# Editing a minibinder against Acropora ATP-dependent DNA helicase Q1

The starting design is a 94-residue minibinder that lays a pair of strands along one edge of its target and a helix across a neighboring hydrophobic patch. The target is ATP-dependent DNA helicase Q1 from Acropora, possibly just one domain of it. All structures and binding effects here are computed, with none measured.

Target sequence: MADALQECLSQFPKIDSLKPEQKQAMEPLLAGQDVMAILQTGFGKSLIYQMFCMAKLSSNANASVLVLSPLNSIIEEQVNELNDLGLPSVQLKENDADCLKAISEGKFRFIFCSG

Starting binder sequence: PLSDEEFDAFIDRVLDILARANGDPDARPRQRAFIAEGESEIFRLRREDEESDDPDYISSSEAEEAVREALPDSELEALLNSRPFRAFLRRLRR

Modelled complex:
Amino acid sequence: MADALQECLSQFPKIDSLKPEQKQAMEPLLAGQDVMAILQTGFGKSLIYQMFCMAKLSSNANASVLVLSPLNSIIEEQVNELNDLGLPSVQLKENDADCLKAISEGKFRFIFCSG
Amino acid sequence: PLSDEEFDAFIDRVLDILARANGDPDARPRQRAFIAEGESEIFRLRREDEESDDPDYISSSEAEEAVREALPDSELEALLNSRPFRAFLRRLRR
């Protein structure tokens, strides 16, 4: 558990260490549990699911994450960040058959949907 | 806008596509997380129909109350009525 956290953290060169609340969220996630994490503004909630995905991919190269977010502007930012980290990511809009085909071909690790 | 049932069906379709793309059409390892801004609290969750060895797990109904306690009133109704949050709770019960 601690080794997996440290390995994931090393993939983020701008992050020296996790805050206690971030570590508390990551530990049950890495253990395979369902989690609800409520974090203070500015505590990097996007880092939590980015680290989670990286940890899952290190143990399962076929892992994918579906993210449901109510805000399109947040989705655009997150897709860009994840692609910059080498995690192929896309926003899936309703009725986008080309995107669904690409997803069916296993091209993406993160898929974002707005509700 | 999609109804709750239409949104759940859309999510299920995407998950089924992902399962087929990953070569595991029967897989149900759907680990789920909800992340929001508020007072710092971390909860471990169980499905409504799942037995758990860990007495610290909370149910979907307990999760809704935890959100009500952790977020300010001004943001609470928007979150509780959001489709992603409602879908998260419904799927936790499945």

Binder Arg32, Phe34, Ala36 and Gly38 make backbone hydrogen bonds to the target's Asp34–Leu39 stretch, and binder Glu41, Phe43 and Leu45 pair with the same stretch on the way back. The binder's first helix covers target Leu66, Leu68, Leu92, Ile103 and Ile111. Each design below is made from, and compared with, the best so far, called the incumbent.

## Design 1: N22T/A33I

With N22T/A33I, predicted binding is essentially unchanged. At the end of the first helix, Thr22 still touches and hydrogen bonds to target Asn62. In the first strand, Ile33 reaches target Leu29, which alanine only grazed, but binder Tyr57 loses its hydrogen bond to target Gln33. The starting design remains the incumbent.

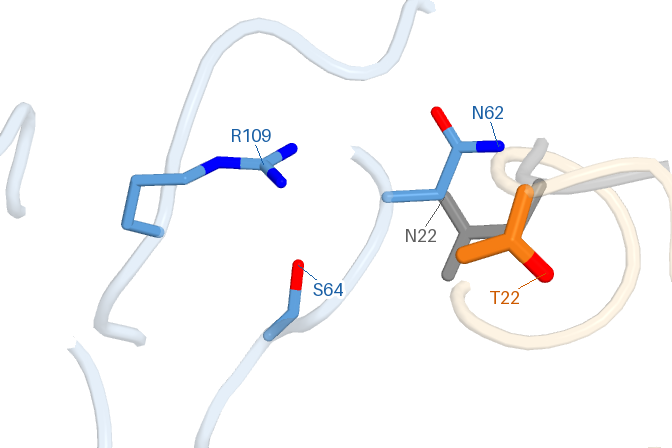
N22T near target Asn62, Ser64 and Arg109, with the old side chain gray, the new one orange and target residues blue. These views use one predicted model apiece and draw its polar contacts as dashes; the description keeps to bonds found in a majority of the models.

## Design 2: L15I/S40R

L15I/S40R also leaves predicted binding about the same. Ile15 rests on target Leu66 just as leucine did, and Arg40, in the turn between the strands, makes little more than passing contact, like the serine before it. The pose shifts without any net benefit, and neither edit is kept.

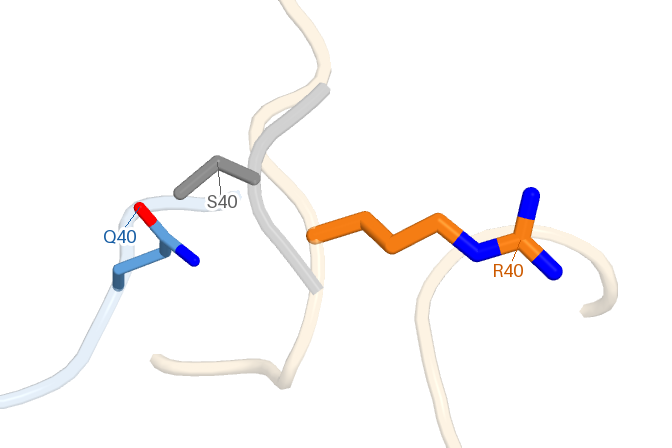
S40R beside target Gln40, with the old binder overlaid on the new pose.

## Design 3: N22Q/A33L/A70L

N22Q/A33L/A70L is expected to enhance affinity. Leu33 now packs against target Leu29, Val35 and Tyr49, a largely hydrophobic cluster that alanine was too short to fill. Gln22 gives up the hydrogen bond to target Asn62 but touches both that residue and target Ala63. In the second helix, Leu70 keeps alanine's contact with target Ile38.

Extra burial at position 33 is a plausible explanation, though the edits cannot be separated. All three carry forward in the new incumbent.

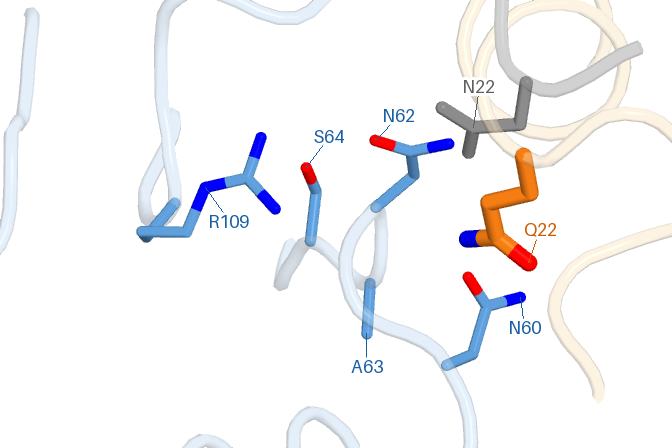
N22Q with target Asn60, Asn62, Ala63, Ser64 and Arg109.

## Design 4: F7M/R13K

Predicted binding holds steady with F7M/R13K. Both sites are in the first helix. Flexible Met7 keeps the contact with target Gly115 and adds target Leu68, while Lys13 skims target Leu100 as arginine did. Position 7 apparently does not need an aromatic ring, but the incumbent stays.

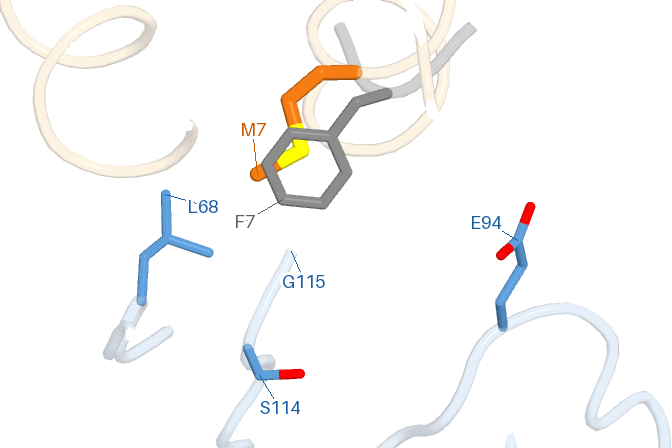
F7M with target Leu68, Glu94, Ser114 and Gly115.

## Design 5: L18I/D56N

The L18I/D56N design is a better predicted binder. Ile18 keeps target Ile111 and trades target Ile103 for Ser64. Nearby, binder Ile17 picks up target Leu100, and binder Gln22 forms hydrogen bonds with target Asn60 and the backbone of Ser64.

The branched isoleucine may seat this end of the helix better. Loop residue 56 has no lasting target contact in either form, although removing its charge could matter indirectly. This design becomes the incumbent, with both edits.

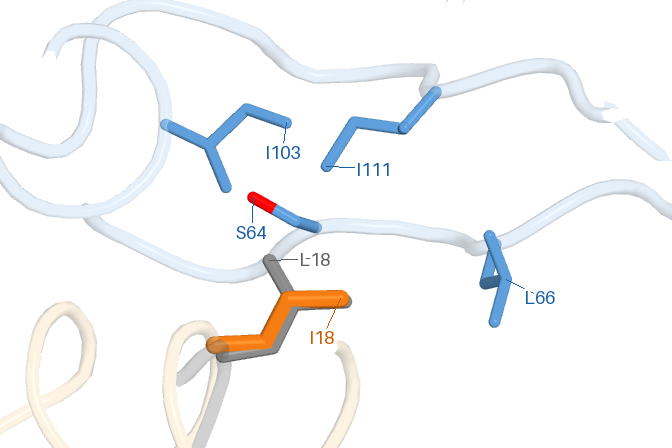
L18I among target Ser64, Leu66, Ile103 and Ile111.

## Design 6: F7Y/E37D

F7Y/E37D makes no clear difference to predicted binding. Tyr7 exchanges packing on target Gly115 for a hydrogen bond to the backbone of target Ser114. At the end of the first strand, the shorter Asp37 loses packing against target Lys45 but keeps the salt bridge to it, along with the hydrogen bond to target Thr41. The edits are dropped.

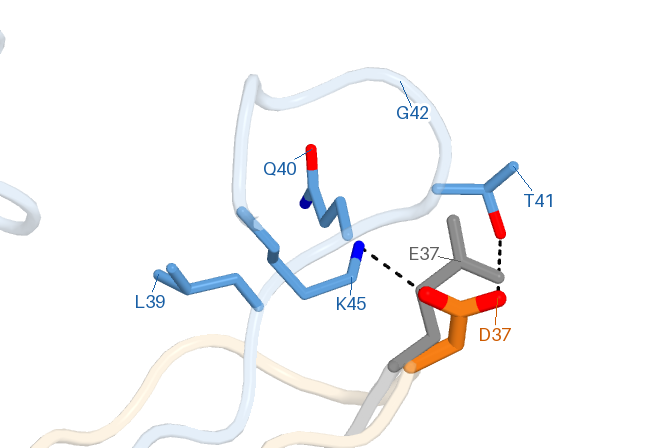
E37D with target Leu39, Gln40, Thr41, Gly42 and Lys45.

## Design 7: I17T/F34Y/L92R

I17T/F34Y/L92R is predicted to destabilize the complex. Thr17, smaller and more polar than isoleucine, still meets target Ile103 and Ser104 but lets go of Leu100. Tyr34 preserves the strand pairing and the contact with target Met36. In the binder's last helix, Arg92 loses leucine's faint contact with target Asp34 and forms no salt bridge. Thinner hydrophobic cover at position 17 may be part of the cost. The incumbent stands.

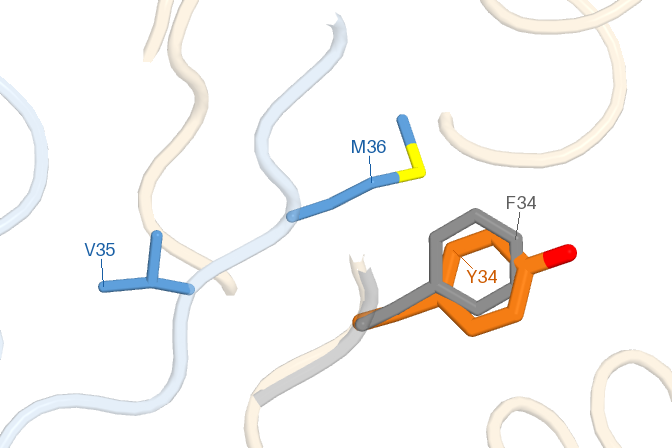
F34Y beside target Val35 and Met36.

## Design 8: L45H/V67W

Predicted binding is much weaker with L45H/V67W. Binder Leu45, just past the second strand, lay against target Asp34, Val35 and Met36. Histidine retains the backbone pairing but packs only on Met36. Trp67 reaches that methionine from the second helix, while binder Phe10, Ile11 and Ile18 each lose a contact. A polar ring may suit site 45 poorly, and tryptophan's bulk may disturb the fit. Neither edit is kept.

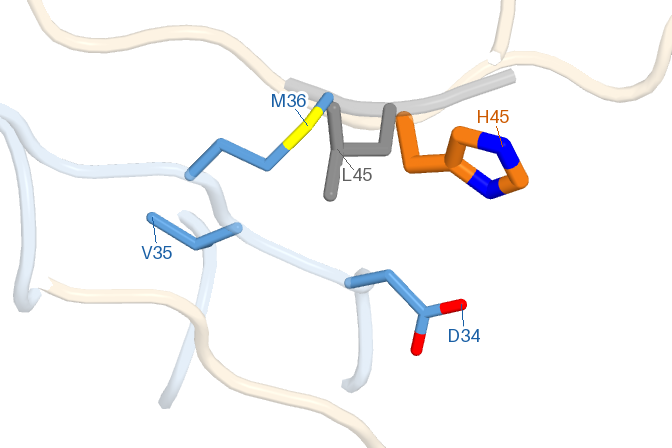
L45H with target Asp34, Val35 and Met36.

## Design 9: L33F/E37Q/E39K

L33F/E37Q/E39K is expected to reduce affinity. Phe33 gains target Ala37 and Ile48 but loses Tyr49, as does binder Ile35. Neutral Gln37 still hydrogen bonds to target Thr41, yet cannot make the salt bridge to target Lys45. Lys39, in the turn, stays marginal to the interface. The lost charge pair and the larger ring are both reasonable suspects, and the incumbent is retained.

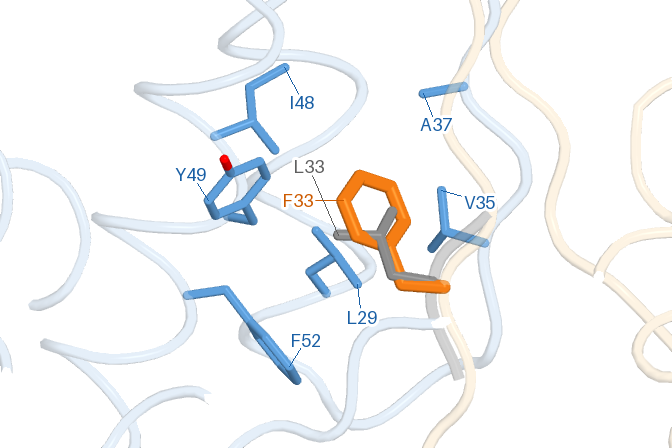
L33F among target Leu29, Val35, Ala37, Ile48, Tyr49 and Phe52.

## Design 10: F10P/I17A/I18V

F10P/I17A/I18V gives a poorer predicted binder. Each edit shrinks a side chain on the first helix: Pro10 loses target Leu92 and Cys113, Ala17 loses target Leu100, and Val18 loses target Ile111. Proline also lacks the amide hydrogen that a helix needs. The target's hydrophobic patch is probably left underfilled, and the edits go no further.

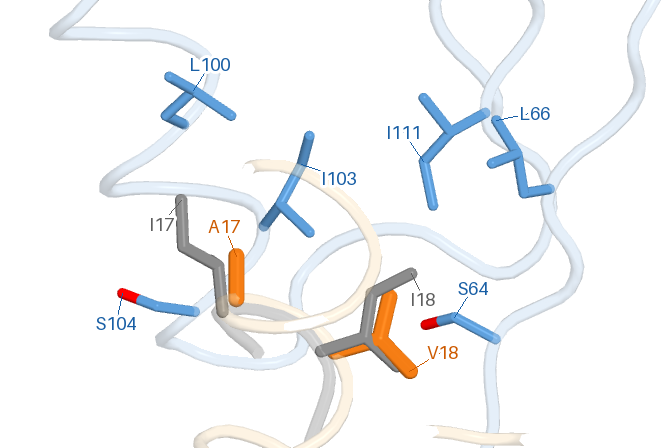
I17A and I18V with target Ser64, Leu66, Leu100, Ile103, Ser104 and Ile111.

## Design 11: F43K/L70G/L71M

With F43K/L70G/L71M, predicted binding is sharply reduced. Lys43 keeps the second strand's pairing and packing with target Met36, but puts a charge beside that nonpolar side chain. Gly70 and Met71 scarcely reach target Ile38, which both leucines covered. Uncovering it is a likely cost, and glycine may loosen the second helix too. The incumbent is unchanged.

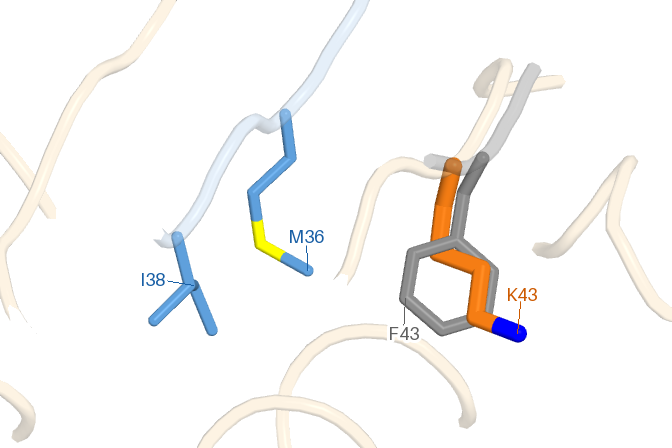
F43K next to target Met36 and Ile38.

## Design 12: L33M/A63N

L33M/A63N is predicted to destabilize the complex considerably. Met33 keeps all of leucine's partners and adds target Ile48, so its contacts do not explain the drop. In the second helix, Asn63 loses alanine's contact with target Met36, and binder Ile11, Ile18 and Ile35 each shed one as well. A larger, polar residue may fit badly at 63, though that edit is not tested alone. Both are discarded.

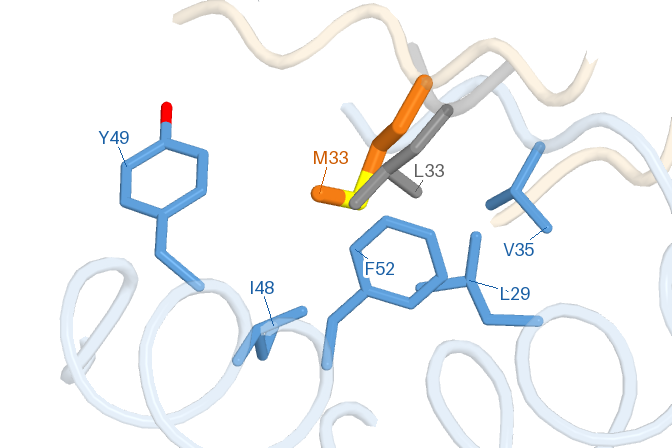
L33M among target Leu29, Val35, Ile48, Tyr49 and Phe52.

## Design 13: R32H/L45M

Predicted binding is weaker for R32H/L45M. At the start of the first strand, His32 hydrogen bonds to target Asp34 but lacks arginine's salt bridge and packing. Met45 holds target Asp34 and Val35 while missing Met36. Binder Gln31 also loses target Phe52 and Lys56. Together these changes suggest a looser grip at this end of the strands, and the incumbent keeps its place.

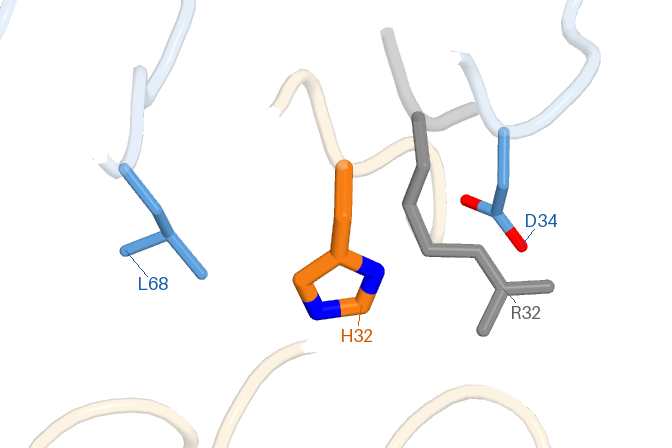
R32H with target Asp34 and Leu68.

## Design 14: L33V/A36V

The L33V/A36V pair is expected to reduce affinity. Val33 reaches only target Leu29, giving up Val35 and Tyr49. Val36 preserves its backbone pairing and adds a contact with target Ile38. Valine is probably too short at 33, although a penalty from the added bulk at 36 cannot be excluded. Neither edit carries forward.

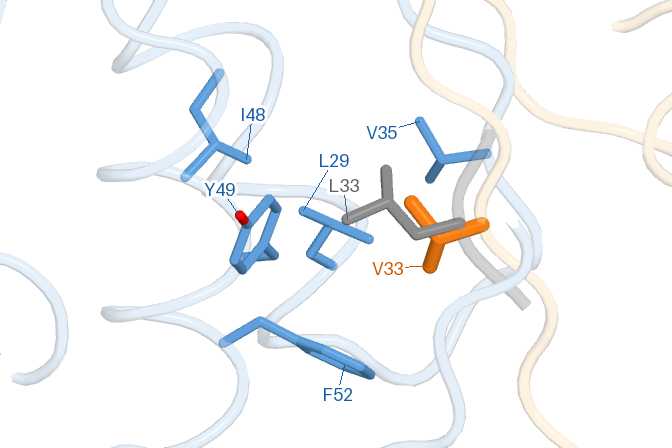
L33V with target Leu29, Val35, Ile48, Tyr49 and Phe52.

## Design 15: Q22Y/R44K/A66L

Q22Y/R44K/A66L makes a far poorer predicted binder. Tyr22 abandons target Asn60, Ala63 and Ser64 for Asn62, Gly106, Phe108 and Arg109. Meanwhile binder Ile17 loses target Leu100, and Ile18 loses target Ser64. Lys44 keeps arginine's contacts with target Pro28 and Gln33, and Leu66, in the second helix, only brushes target Met36.

Despite its new hydrogen bonds, the tyrosine may unseat the end of the first helix. The incumbent stays.

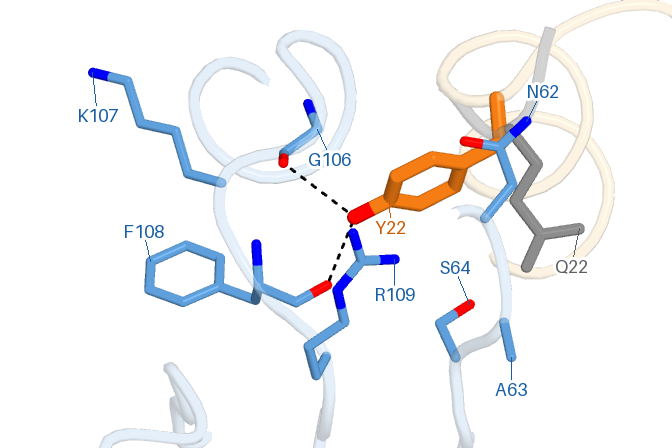
Q22Y with target Asn62, Ala63, Ser64, Gly106, Lys107, Phe108 and Arg109.

## Design 16: I35L/L45H

Predicted binding is greatly reduced by I35L/L45H. In the first strand, Leu35 keeps target Lys45 and Tyr49 but loses Ile48. His45 now packs only on target Asp34, and binder Gln31 loses hydrogen bonds to target Gln33 and Lys56. Histidine at 45 has accompanied a large predicted loss with two different partner edits, which points toward the histidine without isolating it. The edits are not adopted.

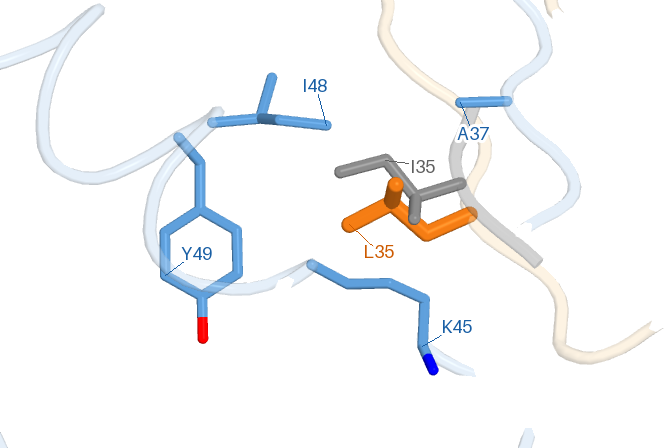
I35L with target Ala37, Lys45, Ile48 and Tyr49.

## Design 17: E37D/E41M

E37D/E41M yields weaker predicted binding. Asp37 again keeps the target Thr41 hydrogen bond and Lys45 salt bridge, and Met41, in the second strand, keeps its backbone pairing with target Ile38. Farther away, binder Gln31 loses its hydrogen bonds to the backbone of target Leu29 and Gln33.

Since E37D was tolerated alongside F7Y, suspicion falls on E41M or the combination, though the local contacts offer no clear cause. The incumbent remains.

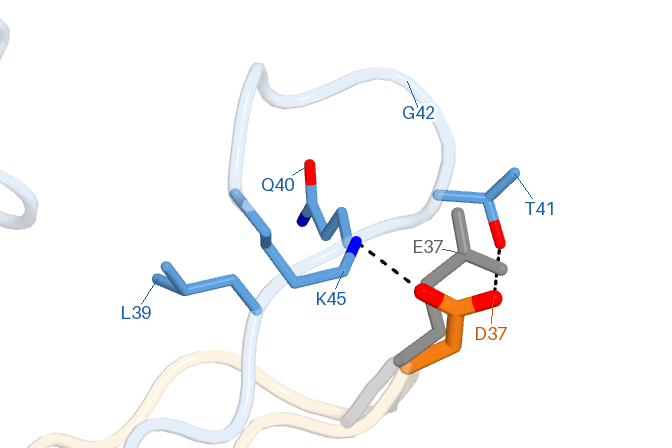
E37D alongside target Leu39, Gln40, Thr41, Gly42 and Lys45.

## The final design

The best design overall is design 5, which carries L18I/N22Q/A33L/D56N/A70L. Its predicted binding is much stronger than that of the starting design, and its interface is modelled with confidence.

Final binder sequence: PLSDEEFDAFIDRVLDIIARAQGDPDARPRQRLFIAEGESEIFRLRREDEESDDPNYISSSEAEEAVRELLPDSELEALLNSRPFRAFLRRLRR

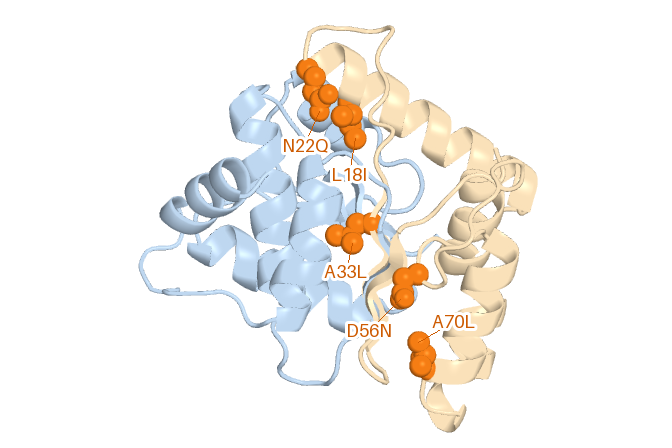
The whole final complex, with the target pale blue, the binder pale orange and side chains that differ from the start as orange spheres.

## What this target wants from a binder

The predictions favor backbone pairing along target Asp34–Leu39, supported by well-fitted nonpolar side chains. Pairing alone seems insufficient, since it survives in many poorer predicted binders. Because every design combines edits, the preferences at single positions are inferences.

On the binder, they favor leucine at 33 against target Leu29, Val35 and Tyr49, isoleucine at 35 against target Ile48, and leucine at 45 across target Asp34–Met36. Binder Phe43 and Ala63 suit target Met36, while binder Leu70 and Leu71 cover target Ile38. On the first helix, Phe10, Ile17 and Ile18 fill the target's hydrophobic patch, with Gln22 hydrogen bonding at its rim.

The favored charge pairs are binder Arg32 with target Asp34 and an acidic residue at binder 37 with target Lys45. Binder positions 7, 13, 15 and 40 appear more forgiving.

The predictions argue against shrinking the first helix's packing residues, putting proline or glycine in the helices, placing polar or charged side chains at binder 43, 45 or 63, and adding large rings at 22 or 67. Extra contacts are no guarantee either: phenylalanine and methionine at 33 both reach more of the target than leucine, yet both appear in poorer predicted binders.